# Mutating a minibinder against immunity protein Imm1

The target is immunity protein Imm1 from Achromobacter.

Target sequence: MKIKKLIEERRVDERVAVSERADPSNAEAVAALDQLDGAQFSSIAFVTEDETVMAIGGGGDGAFVVSITLDDDARIYTLIDPTRSEDHDQDVVVGGQAGSYQQYQCVDRDMAKAALLYFQQEGQPSPDLKWVSE

Starting binder sequence: MEKEKKKKLGFIFPYKDPKNKKIRVYGVDVIVSDEGEIEEVKVYEVPPEIRSKVLKRVKSLLKRLQ

The two are predicted to dock like this:
């Protein structure tokens, strides 16, 4: 397993409560994803030992945004659903704030979960999914 | 001039605070002109004391990706 830290950001009243767990199991990682609601809990980070980070935001209306960022800032990979529109946007709550995201990068829970489970195993973007490198 | 259909590119950005090593996840909107130039970068819910550092890091990443 490649993930060393699970970081959850929950809003409690007007404050952000940040928690961190070491060495999360598959079940713990999936449970965090399942609890994202796009409201009080709208962002998670999964960090590897070499400091590659998967960030997942959203959860409202079953929409998620997923990125993988290399620690040296060389590359950012954004998960996409190629069946969705590049021309239309939708609001997704990330870190407690609605932002405007192309529908193309708003994936469903199953796709986010597949990306997460591969990342936990390999620490890399899943080759069975589509990513845009930025 | 065409319609004001500027490209808005949202992405999710983790930032590691170098002092306390804590990681926070931020949403970012990037407004891009018809010519592909970055006109504006918005980072949401960033504490005031680190806002300029987070913005600098985001702009550095975006500059590298151009």
């Amino acid at each position: 397993m490649k993930i060393k830290k699970l970081i959850e950001e929950r809003r409690v009243d007007e404050r952000v409560a940040v928690s961190e767990r070491a060495d999360p199991s598959n079940a713990e990682a999936v449970a965090a994803l399942d609890q994202l609601d796009g409201a009080q809990f709208s962002s998670i980070a999964f960090v590897t030992e070499d400091e590659t980070v998967m960030a997942i935001g959203g959860g409202g209306d079953g929409a998620f945004v997923v990125s993988i960022t290399l620690d040296d800032d060389a590359r950012i990979y954004t998960l996409i659903d190629p069946t969705r529109s590049e021309d239309h946007d939708q609001d997704v709550v990330v870190g407690g704030q609605a932002g405007s995201y192309q529908q193309y990068q708003c994936v469903d829970r199953d796709m986010a979960k597949a990306a997460l489970l591969y990342f936990q195993q390999e620490g890399q973007p899943s080759p069975d999914l589509k990513w845009v490198s930025e | 001039m065409e319609k004001e259909k500027k490209k808005k590119l949202g992405f999710i950005f983790p930032y590691k605070d170098p002092k306390n090593k804590k990681i926070r996840v931020y949403g970012v909107d990037v407004i891009v002109s018809d010519e592909g130039e970055i006109e504006e970068v918005k980072v949401y819910e960033v504490p005031p004391e680190i806002r300029s550092k987070v913005l600098k890091r985001v702009k550095s990443l975006l500059k590298r990706l151009q």

All structures and effects on binding described here are computed, not measured.

## Step 1: p.Gly10Gln/p.Ile23Leu

The binder mutations p.Gly10Gln/p.Ile23Leu are predicted to destabilize the complex relative to the starting design. Gly10, in the binder's first strand, originally hydrogen-bonds through its backbone to target Gln105, while Ile23, in the second strand, rests against target Ile7 and Val47. The variant cannot be placed reliably, so its contacts are unknown. Glutamine may crowd the first site, or leucine's different branching may fit the second poorly.

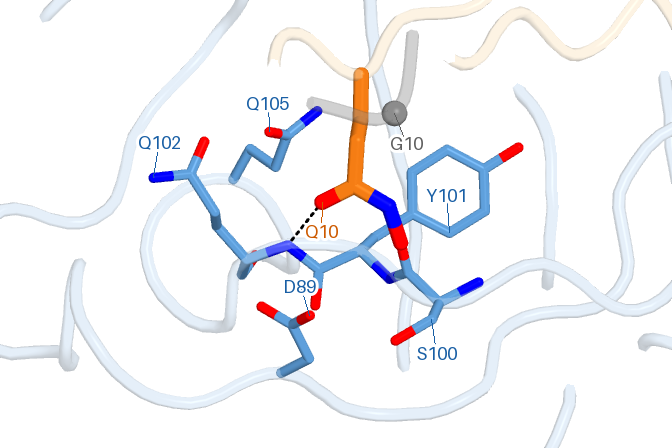
Close-up of p.Gly10Gln, with the old residue in gray, the new side chain in orange and target residues, including Ser100, Tyr101 and Gln105, in blue. Dashes in these pictures mark polar contacts in a single prediction; some don't hold up in repeat predictions, and the text doesn't count them.

## Step 2: p.Gly10Trp/p.Leu61Tyr

Applied to the starting design, p.Gly10Trp/p.Leu61Tyr is predicted to be harmful. Before the change, Leu61 in the binder's helix lies against target Asp73; afterwards, no dependable binding arrangement emerges. Tryptophan demands far more room than glycine, making crowding plausible, although the tyrosine could also be responsible.

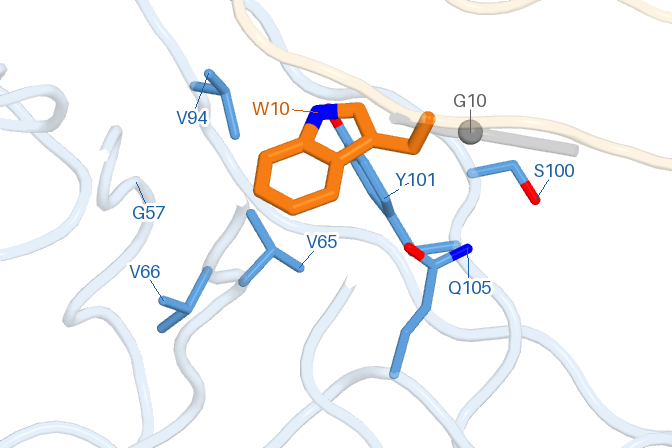
The p.Gly10Trp mutation, overlaid on the earlier design's pose, near target Val65, Val94, Tyr101 and Gln105.

## Step 3: p.Lys8Phe/p.Arg57Glu

The pair p.Lys8Phe/p.Arg57Glu is predicted to be damaging and is dropped. In the starting binder, first-strand Lys8 touches target Ser100, and helix residue Arg57 forms a salt bridge with target Asp73. The variant's position is uncertain, but reversing the charge at 57 could turn attraction into repulsion. Any separate cost of phenylalanine remains unknown.

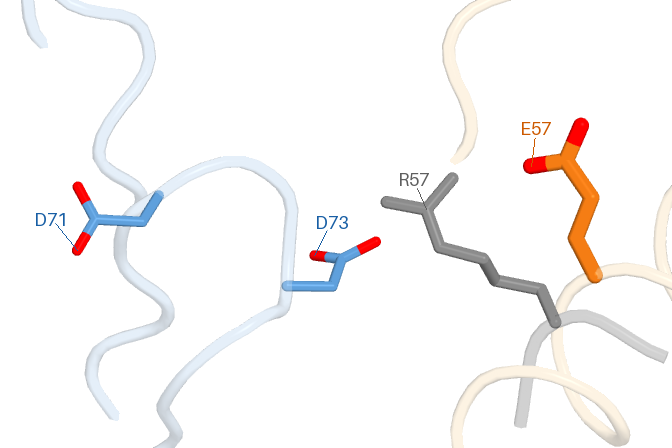
The binder's p.Arg57Glu mutation beside target Asp71 and Asp73.

## Step 4: p.Pro14Thr/p.Val25Phe/p.Tyr44Val

Together, p.Pro14Thr/p.Val25Phe/p.Tyr44Val are predicted to destabilize the complex, so the starting design stays. Its Pro14 meets target Val53 and Thr69, its Val25 sits on target Ser43, Ala45 and Ala55, and its loop residue Tyr44 leans on target Gln97. No trustworthy model shows what replaces these contacts. Phenylalanine may be too bulky for the valine's site, but the other changes could matter as much.

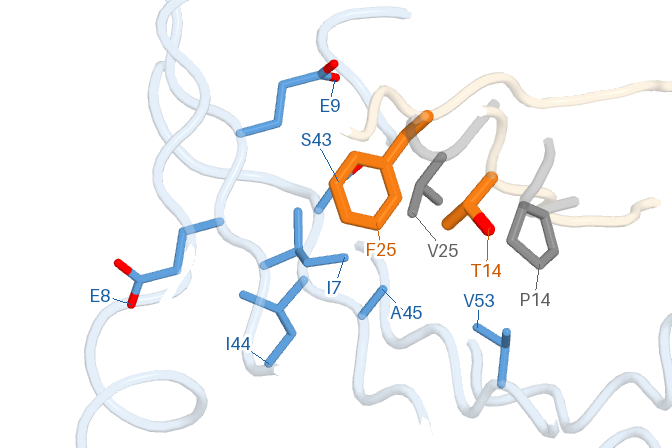
The p.Val25Phe and p.Pro14Thr mutations with target residues including Ile7, Ser43, Ala45 and Val53.

## Step 5: p.Gly10Trp/p.Glu45Asn

Combining p.Gly10Trp/p.Glu45Asn is predicted to be harmful, and neither is kept. Glu45, in a binder loop, starts out paired with target Arg11 in a salt bridge that neutral asparagine cannot make. The variant has no convincing placement. Tryptophan at binder position 10 comes under suspicion again, though it is again accompanied by another change.

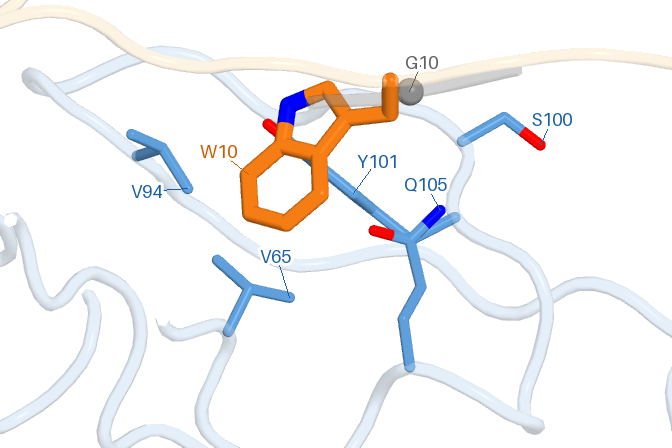
The p.Gly10Trp mutation, superimposed on the earlier design's pose, with target Val65, Val94, Ser100, Tyr101 and Gln105.

## Step 6: p.Val25His

On its own, p.Val25His is predicted to be damaging. Valine in the binder's second strand fits against the small side chains of target Ser43, Ala45 and Ala55, whereas the histidine variant cannot be positioned with confidence. Here the effect belongs to a single mutation. Small target residues probably let the strands approach closely, leaving little room for a larger, more polar ring. The starting design remains the best design so far.

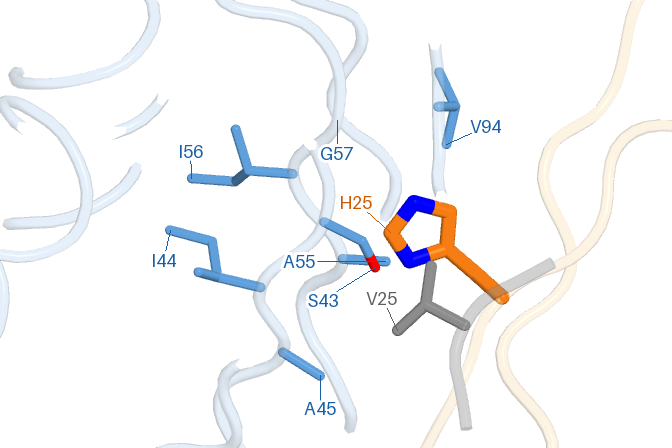
The p.Val25His mutation among target residues including Ser43, Ala45, Ala55 and Val94.

## Step 7: p.Ser60Arg

The mutation p.Ser60Arg is predicted to stabilize the complex. Ser60, on the binder's helix, has no lasting contact with the target. Arginine reaches across to hydrogen-bond with the backbones of target Asp73 and Glu134, and also lies against Glu134. Its length and positive charge appear well suited to these acidic loop residues. Elsewhere, binder Pro14 trades contact with target Thr69 for Ala55. This variant becomes the best design so far.

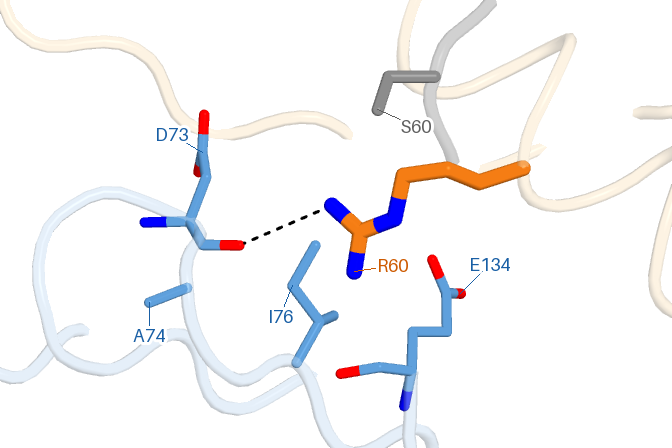
The p.Ser60Arg mutation, with the old binder overlaid on the new pose, near target Asp73, Ala74, Ile76 and Glu134.

## Step 8: p.Gly10Tyr/p.Pro14Trp/p.Ile23Tyr

Added to the Arg60 design, p.Gly10Tyr/p.Pro14Trp/p.Ile23Tyr is predicted to destabilize the complex severely. Beforehand, binder Gly10 makes backbone hydrogen bonds to target Ser100 and Gln105, and binder Pro14 and Ile23 cover target Val53, Ala55, Ile7 and Val47. The variant yields no reliable arrangement and is discarded. Aromatic rings often suit hydrophobic surfaces, but together these probably overfill a close-fitting interface.

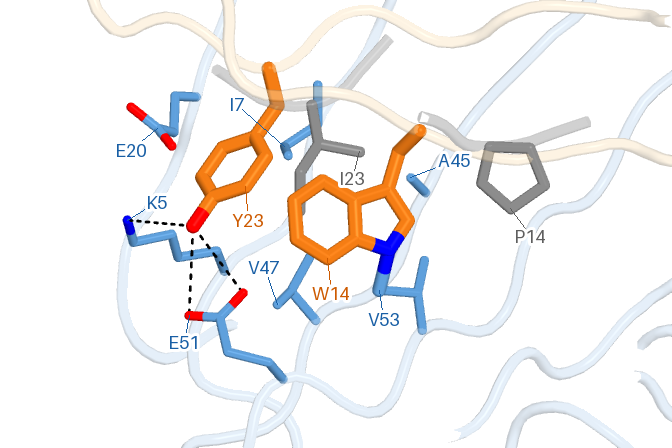
The p.Ile23Tyr and p.Pro14Trp mutations with target residues including Ile7, Val47, Glu51 and Val53.

## Step 9: p.Gly10Ala

The single change p.Gly10Ala is predicted to be tolerated, with essentially no gain or loss. Glycine's backbone hydrogen bonds to target Ser100 and Gln105 give way to alanine packing against target Gly99, Ser100 and Tyr101. Binder Arg64 also gains a hydrogen bond to the backbone of target Ser133. The new contacts may offset the lost ones, and the site apparently has room for a methyl group. Glycine is retained.

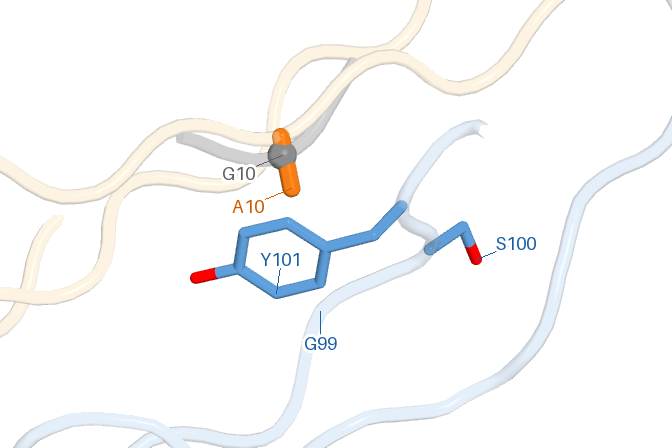
The p.Gly10Ala mutation beside target Gly99, Ser100 and Tyr101.

## Step 10: p.Leu9Phe/p.Val43Ala

The pair p.Leu9Phe/p.Val43Ala is predicted to be advantageous, and both are carried forward. Before and after, binder position 9 in the first strand only grazes target Ser100, and position 43 in a loop only brushes target Gln97.

The contact changes lie elsewhere. Binder Tyr44 gains a backbone hydrogen bond to target Gln97, binder Arg60 gains a salt bridge with target Glu134, and binder Gly10 loses its bond to target Gln105. The benefit may therefore come indirectly, from how the binder settles, and cannot be assigned to either mutation.

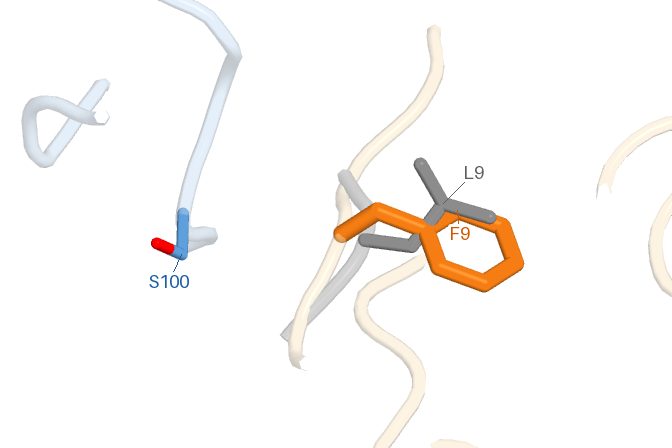
The p.Leu9Phe mutation near target Ser100.

## Step 11: p.Tyr26Met/p.Ala43Thr

Against the best design so far, p.Tyr26Met/p.Ala43Thr is predicted to be harmful and is set aside. Binder positions 26 and 43 remain in marginal contact with target Val94 and Gln97, respectively. Binder Phe9, Gly10 and Ile12 gain contacts, but Pro14 loses its packing against target Ala55, as does binder Arg24 against target Glu9 and Val18. These mixed changes do not clearly explain the outcome; perhaps the tyrosine supports the binder's second strand.

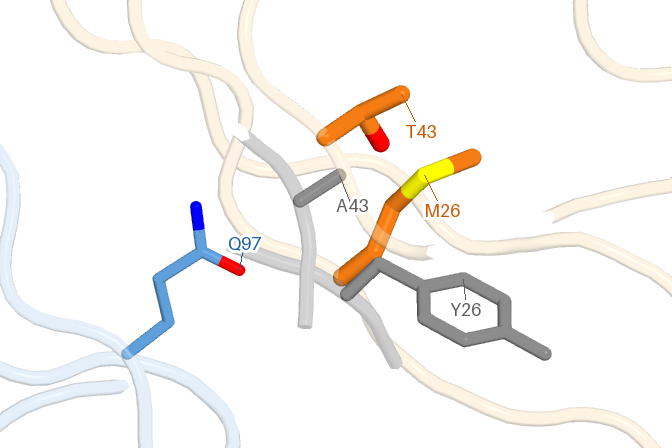
The p.Tyr26Met and p.Ala43Thr mutations, shown with target Gln97.

## Step 12: p.Lys8Tyr/p.Ile23Met/p.Asp29Tyr

The set p.Lys8Tyr/p.Ile23Met/p.Asp29Tyr is predicted to be damaging. Binder Tyr8 touches target Ser100 as lysine did, while binder Met23 keeps target Ile7 but loses Val47. Binder Tyr29 lies against target Gly99 and Ser100, without aspartate's hydrogen bond to the Ser100 backbone.

Other losses include binder Phe11's backbone hydrogen bond to target Tyr101 and binder Arg60's salt bridge. The added bulk seems a poor exchange for these polar interactions and isoleucine's branched fit. None of the mutations is kept.

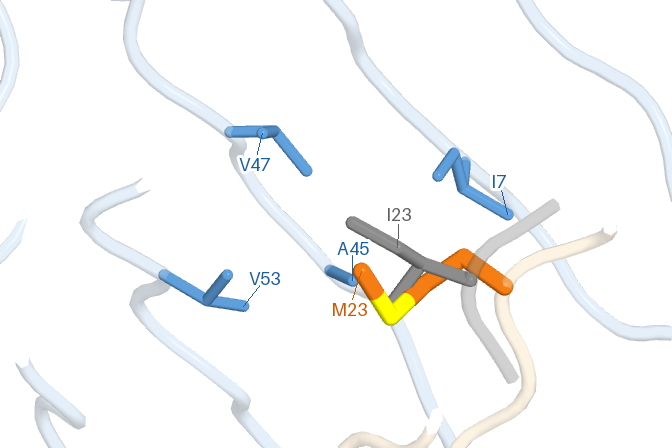
The p.Ile23Met mutation with target Ile7, Ala45, Val47 and Val53.

## Step 13: p.Phe9Asp/p.Ile12Glu

Introducing p.Phe9Asp/p.Ile12Glu is predicted to be very harmful, so the best design so far is unchanged. Binder Phe9 hardly meets the target, but Ile12 on the same strand nestles among target Ala55, Ile56, Val65 and Val94. The variant has no credible placement. Burying glutamate's charge in this hydrophobic patch is the likeliest cause, although aspartate, a poor strand former, may contribute.

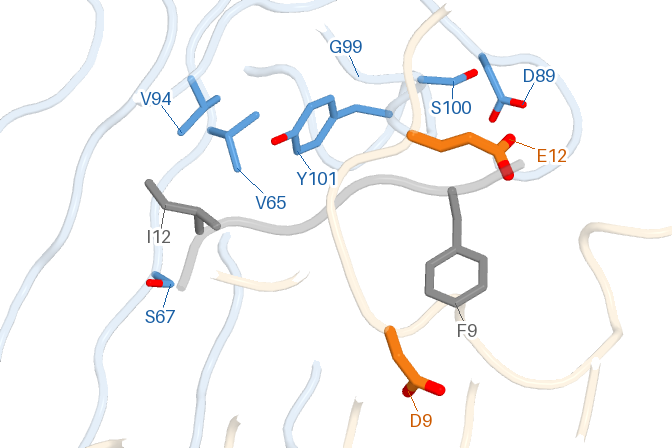
The p.Ile12Glu and p.Phe9Asp mutations, overlaid on the earlier design's pose, with target residues including Val65, Asp89, Val94 and Ser100.

## Step 14: p.Asp29Glu/p.Val58Ala

Jointly, p.Asp29Glu/p.Val58Ala are predicted to be helpful, giving a new best design so far. Glu29, in the binder's second strand, preserves aspartate's contact with target Gly99 and its hydrogen bond to the target Ser100 backbone. Position 58 in the binder's helix has no persistent target contact in either form. A salt bridge appears between binder Lys6 and target Asp89, which may account for the gain, though neither mutation is tested alone.

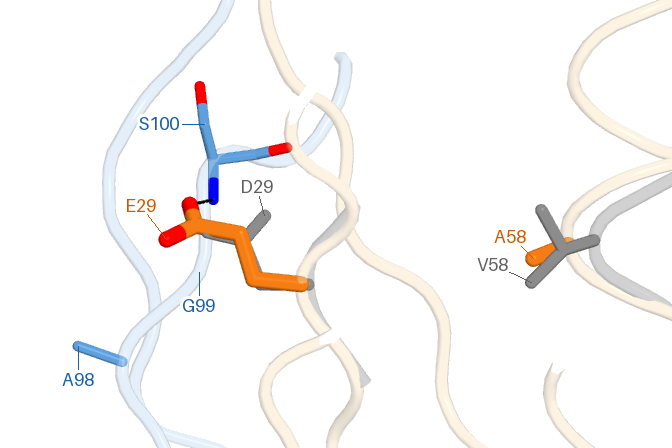
The p.Asp29Glu and p.Val58Ala mutations, shown with target Ala98, Gly99 and Ser100.

## Step 15: p.Ala43Val

The reversion p.Ala43Val is predicted to be harmless but brings no benefit, so alanine stays. Either side chain merely skims target Gln97. With valine, binder Tyr44 loses its backbone hydrogen bond to that glutamine, suggesting the bond matters little. This also hints that binder Phe9 mattered more in step 10, although the surrounding design has since changed.

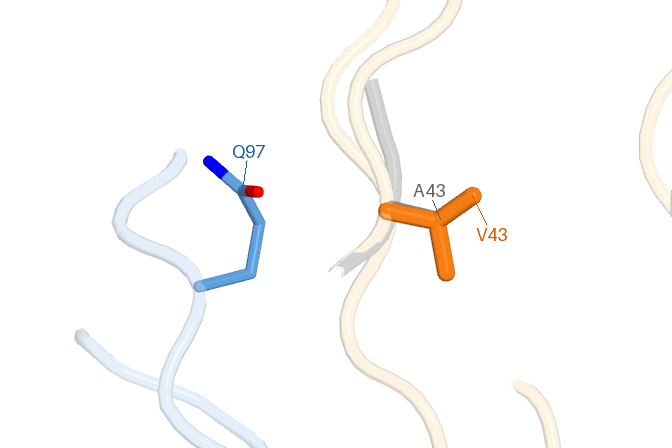
The p.Ala43Val mutation next to target Gln97.

## Step 16: p.Pro14Val/p.Glu29Ala/p.Glu45Asp

The combination p.Pro14Val/p.Glu29Ala/p.Glu45Asp is predicted to stabilize the complex and is adopted. Binder Val14 rests on target Val53, where proline met Ala55. Binder Ala29 touches target Gln97, giving up glutamate's contacts with target Gly99 and Ser100. Binder Glu45 is by now only skimming target Arg11 and Val16, and aspartate makes no stable contact.

Binder Ile23 and Arg64 gain packing against target Val53 and Glu134, respectively, while binder Ile12 loses target Ile56 and binder Tyr44 loses its backbone bond to target Gln97. Valine generally suits strands better than proline and may improve the hydrophobic fit, but the credit belongs to the whole set.

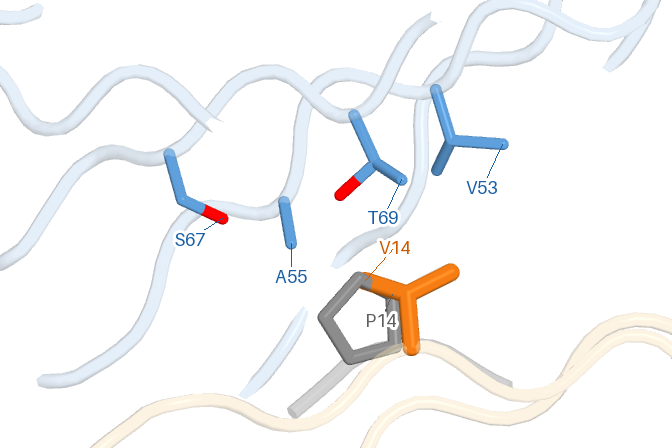
The p.Pro14Val mutation with target Val53, Ala55, Ser67 and Thr69.

## The final design

The best design overall comes from step 16 and carries p.Leu9Phe/p.Pro14Val/p.Asp29Ala/p.Val43Ala/p.Glu45Asp/p.Val58Ala/p.Ser60Arg. Together these are predicted to stabilize the complex greatly relative to the start, and the interface is modelled with confidence.

Final binder sequence: MEKEKKKKFGFIFVYKDPKNKKIRVYGVAVIVSDEGEIEEVKAYDVPPEIRSKVLKRAKRLLKRLQ

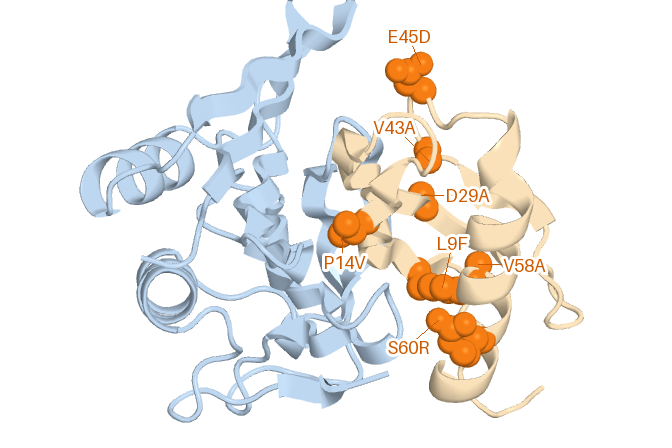
The whole final complex, with the target in pale blue, the binder in pale orange and side chains that differ from the start as orange spheres.

## What Imm1 wants from a binder

The predictions favor compact, branched hydrophobic side chains on the binder's strands: Ile12 against target Ala55, Val65 and Val94; Val14 against target Val53; Ile23 against target Ile7, Val47 and Val53; and Val25 against target Ser43, Ala45 and Ala55. Beside them, binder Gly10 and Phe11 make backbone hydrogen bonds to target Ser100 and Tyr101, and position 10 accepts alanine as well as glycine.

Around this core, the models favor positive charges facing the target's acids. Binder Lys6, Lys16 and Arg24 pair with target Asp89, Glu51 and Glu9, respectively, and binder Arg57, Arg60 and Arg64 gather around target Glu134. Arginine at 60 is the only predicted improvement isolated as a single mutation.

The predictions argue directly against histidine at binder position 25. With less certainty, because the mutations come in combinations, they also discourage large residues at 10, aromatic rings at 14, 23 and 25, and negative charges at 12 or 57.